# Fitting a minibinder around a phenylalanine on single-stranded DNA-binding protein

A phenylalanine stood out from a strand of the target, single-stranded DNA-binding protein, and an 82-residue helical minibinder was modelled around its ring. Every structure and binding outcome described here was computed, and none was measured.

The target: MTGETIVTITGNLVADPEIRFTGKGTPVARFRVASTPRVYDRSTGQWTDGESLFITCTVWRHVAEHVCESLHSGMSVIVQGRLRQRTYTDGDGIKRTTFDLDADDVGLSLRHRIAYTDTTLPPALASPPAAPPRPEHAPAHGAPDHERRSRPQRHRGWAPVR

The starting binder: ESAAARMARRSLGNPRRATALLAQLVAQGSAEEAIEEFLSALYEGLSEEEFGSIVDRLAAQGNPEQRELLRRLVARVRRAHQ

A model of the two together, with the target as the first chain:
Amino acid sequence: MTGETIVTITGNLVADPEIRFTGKGTPVARFRVASTPRVYDRSTGQWTDGESLFITCTVWRHVAEHVCESLHSGMSVIVQGRLRQRTYTDGDGIKRTTFDLDADDVGLSLRHRIAYTDTTLPPALASPPAAPPRPEHAPAHGAPDHERRSRPQRHRGWAPVR
Amino acid sequence: ESAAARMARRSLGNPRRATALLAQLVAQGSAEEAIEEFLSALYEGLSEEEFGSIVDRLAAQGNPEQRELLRRLVARVRRAHQ
């Protein structure tokens, strides 16, 4: 019936999420994710970075509030939703095609960091089955400044993750 | 309670975050009613000094159109709480 393309992407926020409210008072937030896949080169036996994918993700309602209040530039995330194509004419009169992700959910990726909550929860992410295993790599341009910006500045160690 | 008011109340302990959220709401073209609800929740939860500091900080960052919108909505919020 529907021709929806459901995708799950992983990557890092390139900037802090942006939020606004529609005329009906509905919150909507947008954030851009940079996803850099690791590809195995069988001729060298090494994993290398593939070409980066940049995608703008949109979330609504409570997810928008939670994203805006939880996520900051540089954070590693998993995003799932519907891939949508958008065509527009830019300021120079040229038709452009972009792809946006209309996201249903966003999660912190624990591949490269420890998260803390009010209660201890077991980390549960399984590595993908690959032979050989992929080296762990933060697909970040991720300078220490990004990580500093993602923490509340007033309270060191204060409920750093919920 | 509106989502705008809820977000404002969660920011009351963090003036930098409250300022940043308000700046985004203005810059991203949020409905004026939602910005006003955000401002009203801040006004109710902060001292006049704290509220004024946030407003002044945002006004210093904004373009003239954003400053005028902010001025108008702040005046409306203050009148509503007299």
């Amino acid at each position: 019936m529907t021709g929806e393309t459901i995708v799950t992407i992983t990557g890092n926020l390139v900037a802090d999420p942006e939020i606004r409210f529609t005329g009906k008072g509905t919150p909507v937030a947008r954030f851009r994710v940079a996803s850099t896949p690791r590809v195995y080169d069988r001729s060298t036996g090494q994993w290398t970075d593939g070409e980066s994918l940049f995608i703008t993700c949109t979330v609504w309602r409570h997810v928008a509030e939670h994203v805006c209040e939880s996520l900051h530039s540089g954070m590693s995330v998993i995003v799932q939703g519907r891939l949508r194509q958008r065509t527009y004419t830019d300021g120079d009169g040229i038709k452009r095609t972009t792809f946006d992700l209309d996201a249903d959910d966003v999660g912190l990726s624990l591949r490269h960091r420890i998260a803390y909550t009010d209660t201890t929860l077991p980390p549960a992410l399984a590595s993908p089955p690959a032979a050989p295993p992929r080296p762990e790599h933060a697909p970040a341009h991720g300078a220490p400044d990004h990580e500093r910006r993602s923490r509340p500045q007033r309270h060191r160690g204060w409920a750093p993750v919920r | 309670e509106s989502a705008a008011a809820r977000m404002a109340r969660r920011s009351l302990g963090n003036p930098r975050r409250a300022t940043a959220l308000l700046a985004q709401l203005v810059a991203q073209g949020s409905a004026e009613e939602a910005i006003e609800e955000f401002l009203s929740a801040l006004y109710e939860g902060l001292s006049e000094e704290e509220f004024g500091s946030i407003v002044d900080r945002l006004a210093a960052q904004g373009n003239p159109e954003q400053r005028e919108l902010l001025r108008r909505l702040v005046a409306r919020v203050r009148r509503a709480h007299q």

That ring, the target's Phe21, was surrounded by the binder's Ala3, Ala4, Met7, Leu25, Ser30 and Ala34. The binder's Gln24, Ser30 and Ala31 hydrogen-bonded to the target's backbone between Pro17 and Phe21. On a neighbouring target helix, Glu65 and Glu69 formed an acidic patch, met by Arg6 and Arg10 from the binder's helix 1.

Each variant below was built from the incumbent, the best design up to that point, and compared with it. All swaps were in the binder.

## Helix 3 beside the ring

Ala34→Ser was predicted to strengthen binding. The alanine, in helix 3, had rested against the target's Phe21, and serine kept that contact while the binder shifted and its Gln28 came to lie against the target's Ile19. Serine added a hydroxyl with little bulk, but no hydrogen bond to the target appeared at this position, so the benefit may have come from the adjusted fit. This variant became the incumbent.

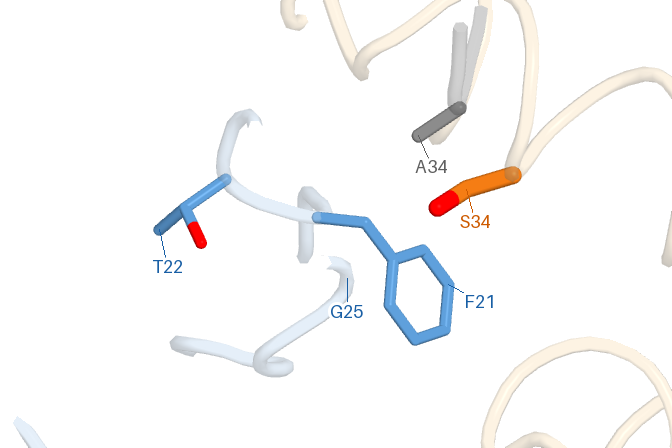
Ala34→Ser is shown with the old side chain in gray, the new one in orange, and the target's Phe21, Thr22 and Gly25 in blue. Throughout, dashed lines are the polar contacts of just the one model drawn; the discussion ignores those that don't recur across predictions.

## Helix 2 and the target's Cys68

With Arg16→Tyr, predicted binding weakened. Neither side chain at this helix 2 position made a lasting contact with the target. The binder moved, however, and its neighbouring Arg17 lost a hydrogen bond to the backbone of the target's Cys68, suggesting an indirect cost. Arg16 stayed.

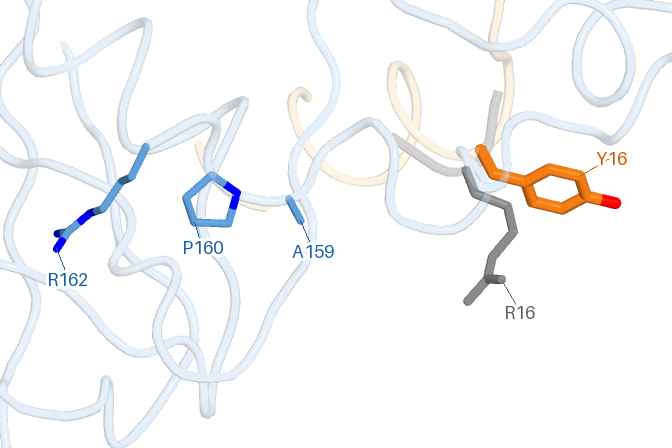
Arg16→Tyr is shown with the target's Ala159, Pro160 and Arg162.

Leu21→Phe, further along helix 2, was predicted to weaken binding sharply. Leucine had only grazed the target's Cys68, and with phenylalanine the binder could no longer be placed reliably on the target. A light contact need not mean spare room, and the larger, more rigid ring may not have fitted. The incumbent kept its leucine.

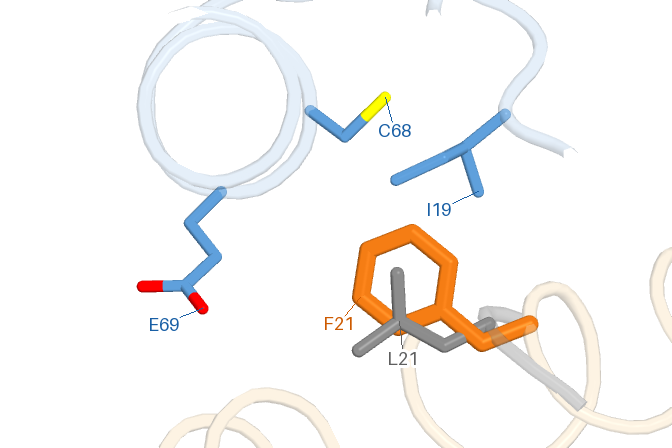
Leu21→Phe appears with the target's Ile19, Cys68 and Glu69.

Arg17→Asp also left modelled binding much weaker. Besides bonding to the backbone of the target's Cys68, the arginine had lain against its Glu69. The variant gave no dependable arrangement to inspect, but aspartate was probably too short for those contacts and would have brought negative charge toward an acidic surface. The swap was dropped.

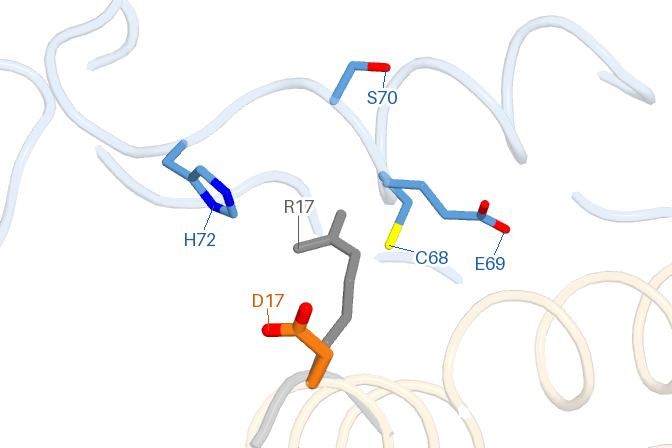
Arg17→Asp is overlaid on the earlier pose, beside the target's Cys68, Glu69, Ser70 and His72.

The paired swaps Arg6→Lys/Arg17→Leu greatly weakened predicted binding. In the incumbent, Arg6 formed a salt bridge with the target's Glu65 while Arg17 met its Cys68 and Glu69; where the variant sat was uncertain. Lysine kept the charge with a shorter reach, whereas leucine gave up both charge and side-chain hydrogen bonding. Either could have been responsible, and neither was kept.

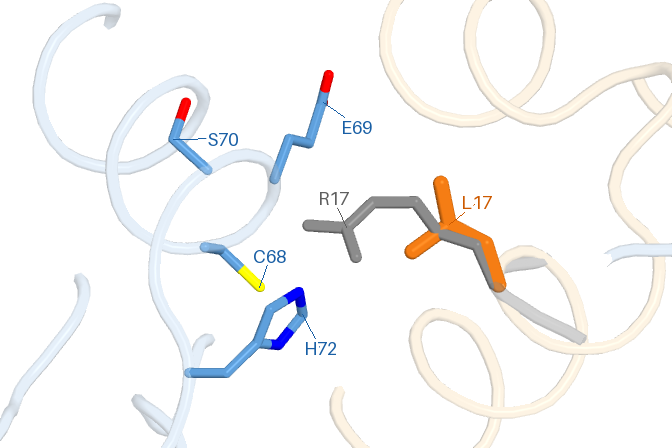
Arg17→Leu is overlaid on the earlier pose, with the target's Cys68, Glu69, Ser70 and His72.

For Ala20→Arg, the prediction was stronger binding. Alanine had made no regular contact from this spot on helix 2, while the longer arginine brushed the target's Asp16, Cys68 and His72. Its reach, and a positive charge near Asp16, plausibly helped. The binder shifted and its Arg17 let go of the target's Cys68 backbone, so that particular bond was evidently dispensable here. The new incumbent carried both Arg20 and Ser34.

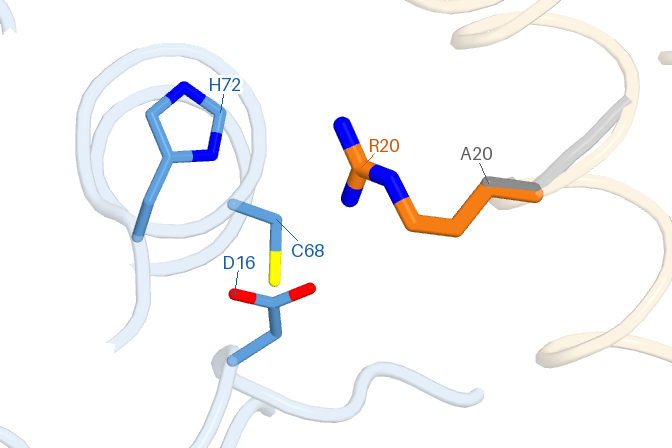
Ala20→Arg is shown near the target's Asp16, Cys68 and His72, with the old binder overlaid on the new pose.

## Helix 1, the acidic patch and outlying positions

Arg6→Glu/Glu48→Asp was predicted to weaken binding severely. The first swap put an acid where arginine had paired with the target's Glu65, and the second shortened a helix 4 residue with no stable target contact. No trustworthy pose emerged. Repulsion at position 6 seemed the likelier cause, although the pair did not separate the effects. Both swaps were discarded.

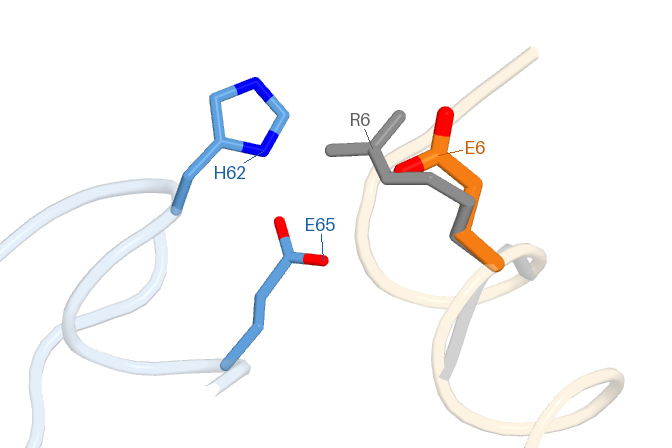
Arg6→Glu is overlaid on the earlier pose, next to the target's His62 and Glu65.

Computed binding weakened steeply with Leu12→His/Arg17→Asp. Leu12, in helix 1, had no consistent target contact, and Arg17 by now only skimmed the target's Glu69, yet the variant could not be positioned with any certainty. Aspartate may again have been unwelcome near that glutamate, or histidine may have disturbed the binder's own packing. The incumbent stood.

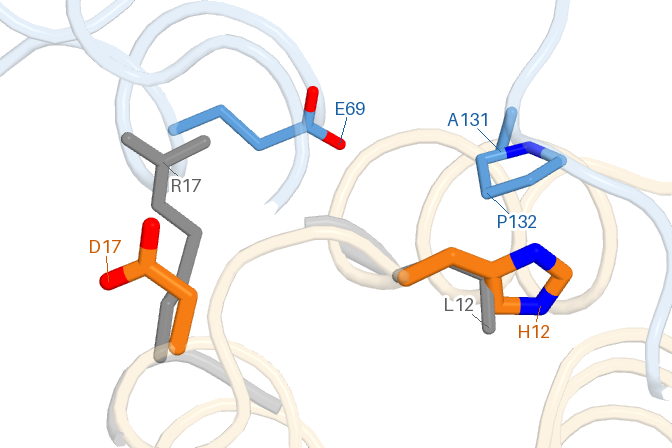
Leu12→His/Arg17→Asp is overlaid on the earlier pose, with the target's Glu69, Ala131 and Pro132.

Arg6→Gly/Ser47→Glu was expected to weaken binding. Glycine left nothing to pair with the target's Glu65, and the binder moved, while loop position 47 held no lasting target contact before or after. The missing salt bridge offered a natural explanation, though glycine's flexibility in a helix or the added acid could have contributed. Neither swap went forward.

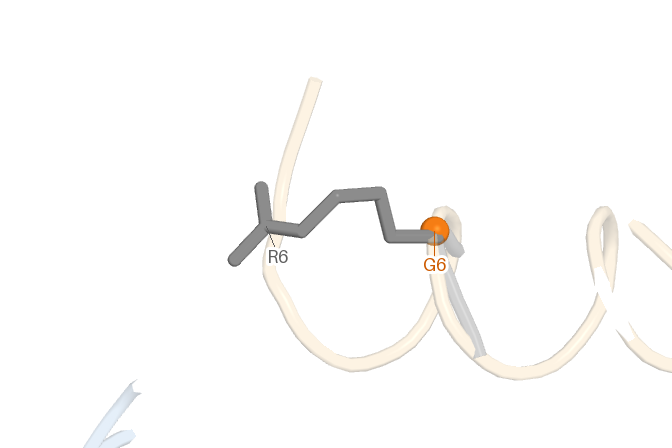
Arg6→Gly is shown with the old binder overlaid on the new pose and no target residue near enough to draw.

On its own, Arg6→Asn was predicted to weaken binding by a wide margin. The shorter, neutral amide did not maintain contact with the target's Glu65. As the binder resettled, its Ala3 left the target's Phe21 and its Leu25 met the target's Arg20. This single swap gave the clearest support for keeping Arg6 and its salt bridge, although the contacts did not clearly explain why it fared worse than the glycine pair.

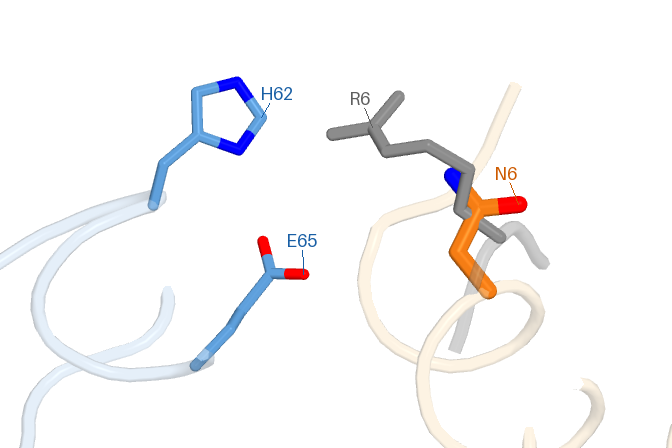
Arg6→Asn appears beside the target's His62 and Glu65.

Ala4→Ile, near the start of helix 1, made predicted binding far weaker. Isoleucine touched the target's Phe21 just as alanine had, but the pose changed. The binder's Gln24 lost its hydrogen bond to the backbone of the target's Ile19, Leu25 came away from that residue, and Gln28 stopped leaning on the target's Glu18. In exchange, Gln28 bonded to the Ile19 backbone and the binder's Leu21 settled against the target's Cys68. The branched side chain seemed to have levered helix 2 into a poorer position, and Ala4 was retained.

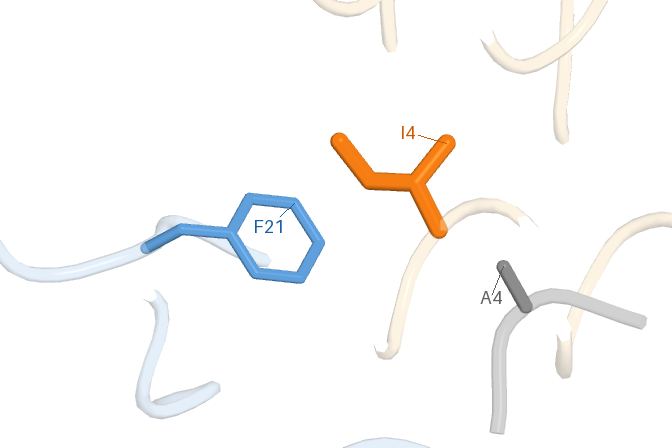
Ala4→Ile is shown with the target's Phe21.

Glu50→Arg left predicted binding essentially unchanged. Neither residue engaged the target steadily from this position in helix 4, which probably explained why even a charge reversal mattered so little. Extra positive charge did not appear useful in itself, and the incumbent kept Glu50.

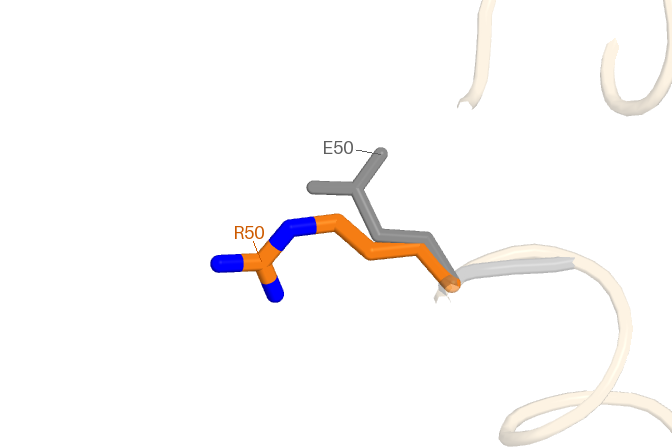
Glu50→Arg is shown with the old binder overlaid on the new pose and no target residue within drawing distance.

Arg10→Lys weakened binding in the prediction. From helix 1, arginine had formed salt bridges with the target's Glu65 and Glu69, whereas lysine paired only with Glu69. The binder shifted, and its Met7 lost contact with Glu69, although its Arg17 regained the bond to the target's Cys68 backbone. Arginine's broad, forked tip seemed better able to span the acids than lysine's single amino group. Arg10 remained.

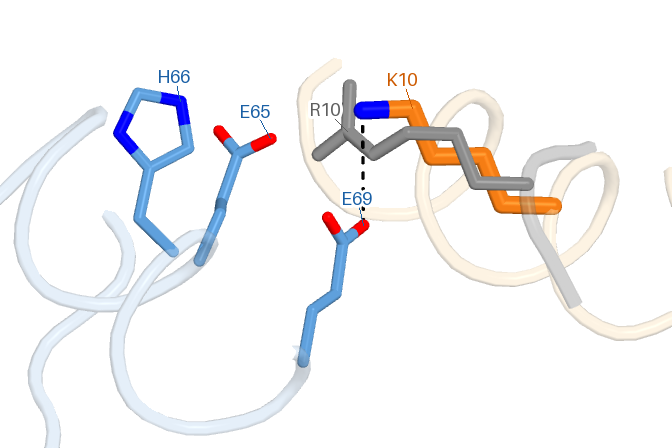
Arg10→Lys appears with the target's Glu65, His66 and Glu69.

## The target's strand edge and neighbouring helix

Leu25→Ala/Ala27→Arg, both in helix 2, was predicted to strengthen binding greatly. Leu25 had pressed against the target's Ile19 and Phe21, and the smaller alanine kept only the Phe21 contact. Position 27, previously without a regular partner, gained a salt bridge to the target's Glu18. That charge pair was an appealing explanation, but reduced bulk beside the ring may also have helped, and neither swap was tried alone. Both joined Arg20 and Ser34 in the incumbent.

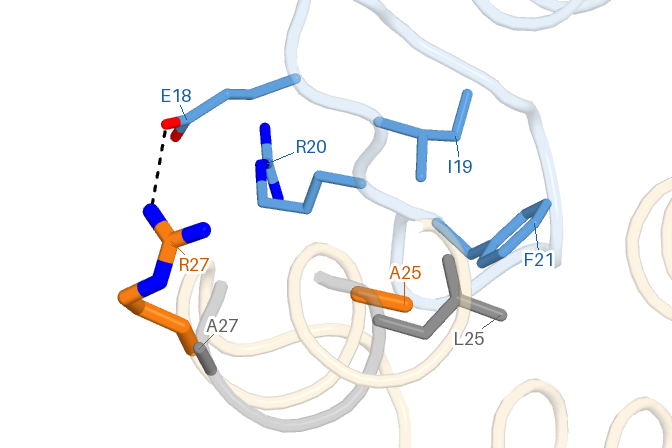
Leu25→Ala/Ala27→Arg is shown along the target's Glu18, Ile19, Arg20 and Phe21.

After Gln28→Met, modelled binding held about level. Glutamine, late in helix 2, had hydrogen-bonded to the target's Glu18 and rested against both it and the target's Arg20. Methionine, similar in length but nonpolar, preserved the packing in a shifted pose without the hydrogen bond. That bond may have counted for little with the binder's Arg27 also engaging Glu18. The incumbent kept Gln28.

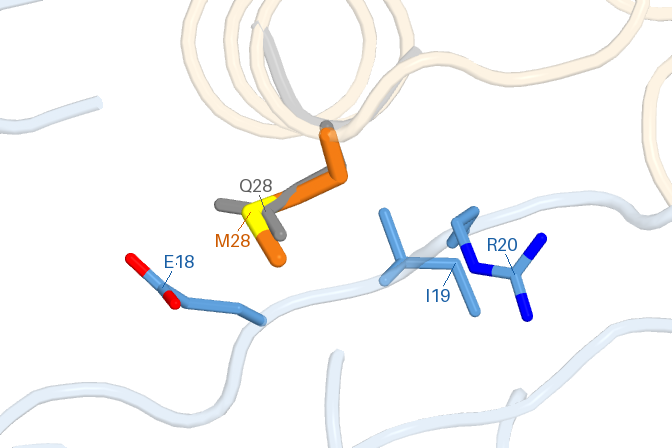
Gln28→Met is shown by the target's Glu18, Ile19 and Arg20, with the old binder overlaid on the new pose.

Back in helix 1, Arg10→Ile was predicted to weaken binding. The salt bridges to the target's Glu65 and Glu69 gave way to a glancing touch on Glu69. In the altered pose, the binder's Met7 traded the target's Glu69 for Cys68, and the binder's Arg20 lost a hydrogen bond it had by then formed with the Cys68 backbone. Like lysine, isoleucine failed to span the glutamates, a plausible shared reason for their results. It was not carried forward.

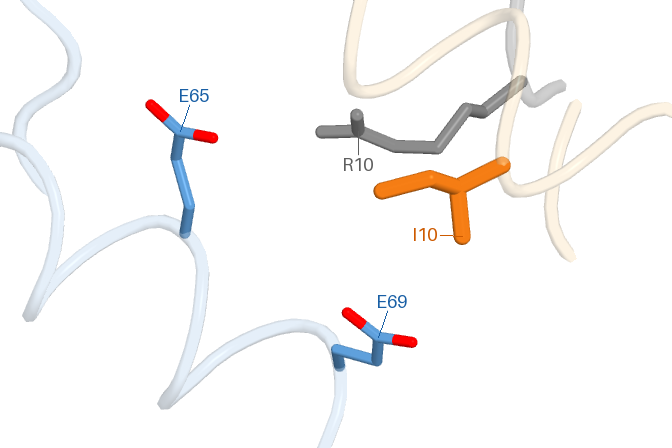
Arg10→Ile appears beside the target's Glu65 and Glu69.

Ser30→Val, in the loop after helix 2, brought a large predicted weakening of binding. Serine had both touched the target's Phe21 and hydrogen-bonded to its backbone; valine, lacking a hydroxyl, kept only the touch. The binder moved, bringing its Ala3 against the target's Glu65 but pulling its Ala4 off the ring. Its Gln24 also lost contact with the target's Glu18 and the bond to the Ile19 backbone. The small polar serine appeared to help align the binder along the strand, and it stayed.

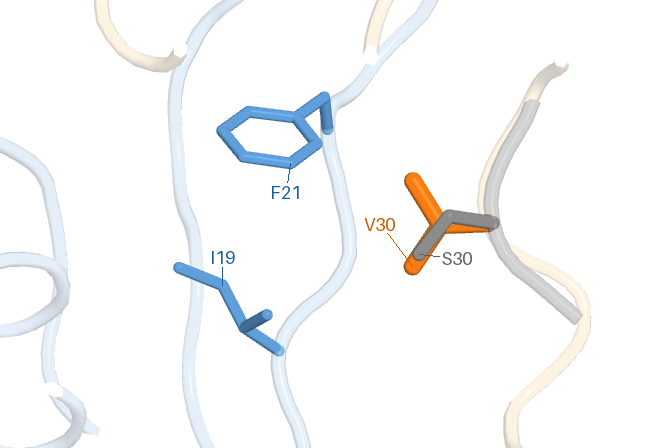
Ser30→Val is shown with the target's Ile19 and Phe21, with the old binder overlaid on the new pose.

## The whole interface

The best design overall carried Ala20→Arg/Leu25→Ala/Ala27→Arg/Ala34→Ser. It was predicted to bind far more strongly than the starting binder, and its interface was modelled with confidence.

Its sequence: ESAAARMARRSLGNPRRATRLLAQAVRQGSAEESIEEFLSALYEGLSEEEFGSIVDRLAAQGNPEQRELLRRLVARVRRAHQ

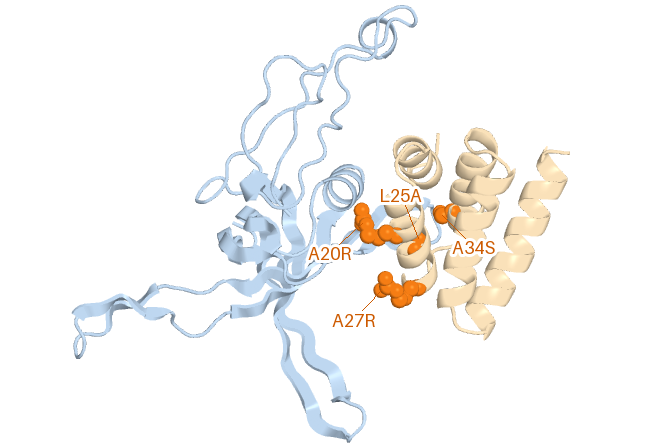
The final complex is shown with the target in pale blue, the binder in pale orange, and the side chains that differ from the start as orange spheres.

## What this target wants from a binder

Around the target's Phe21, the predictions favored a close fit built mostly from small side chains: the binder's Ala4, Ala25, Ser30 and Ser34, alongside the flexible Met7. They also favored keeping the hydrogen bonds to the target's backbone, made by the binder's Gln24 at Pro17 and Ile19, and by its Ser30 and Ala31 at Phe21. Bulkier hydrophobic replacements fared very poorly at binder positions 4 and 30, as did an aromatic ring in place of Leu21 beside the target's Cys68. Position 28 accepted either glutamine or methionine.

Around that core, the predictions favored arginines with a partner in reach: the binder's Arg6 for the target's Glu65, Arg10 for Glu65 and Glu69, and Arg20 for the Cys68 backbone. Arg27, paired with the target's Glu18, was favored in combination with Ala25. The changes to avoid were replacing Arg6 or Arg10, even with lysine at position 10, and putting aspartate at position 17, facing the target's acidic helix.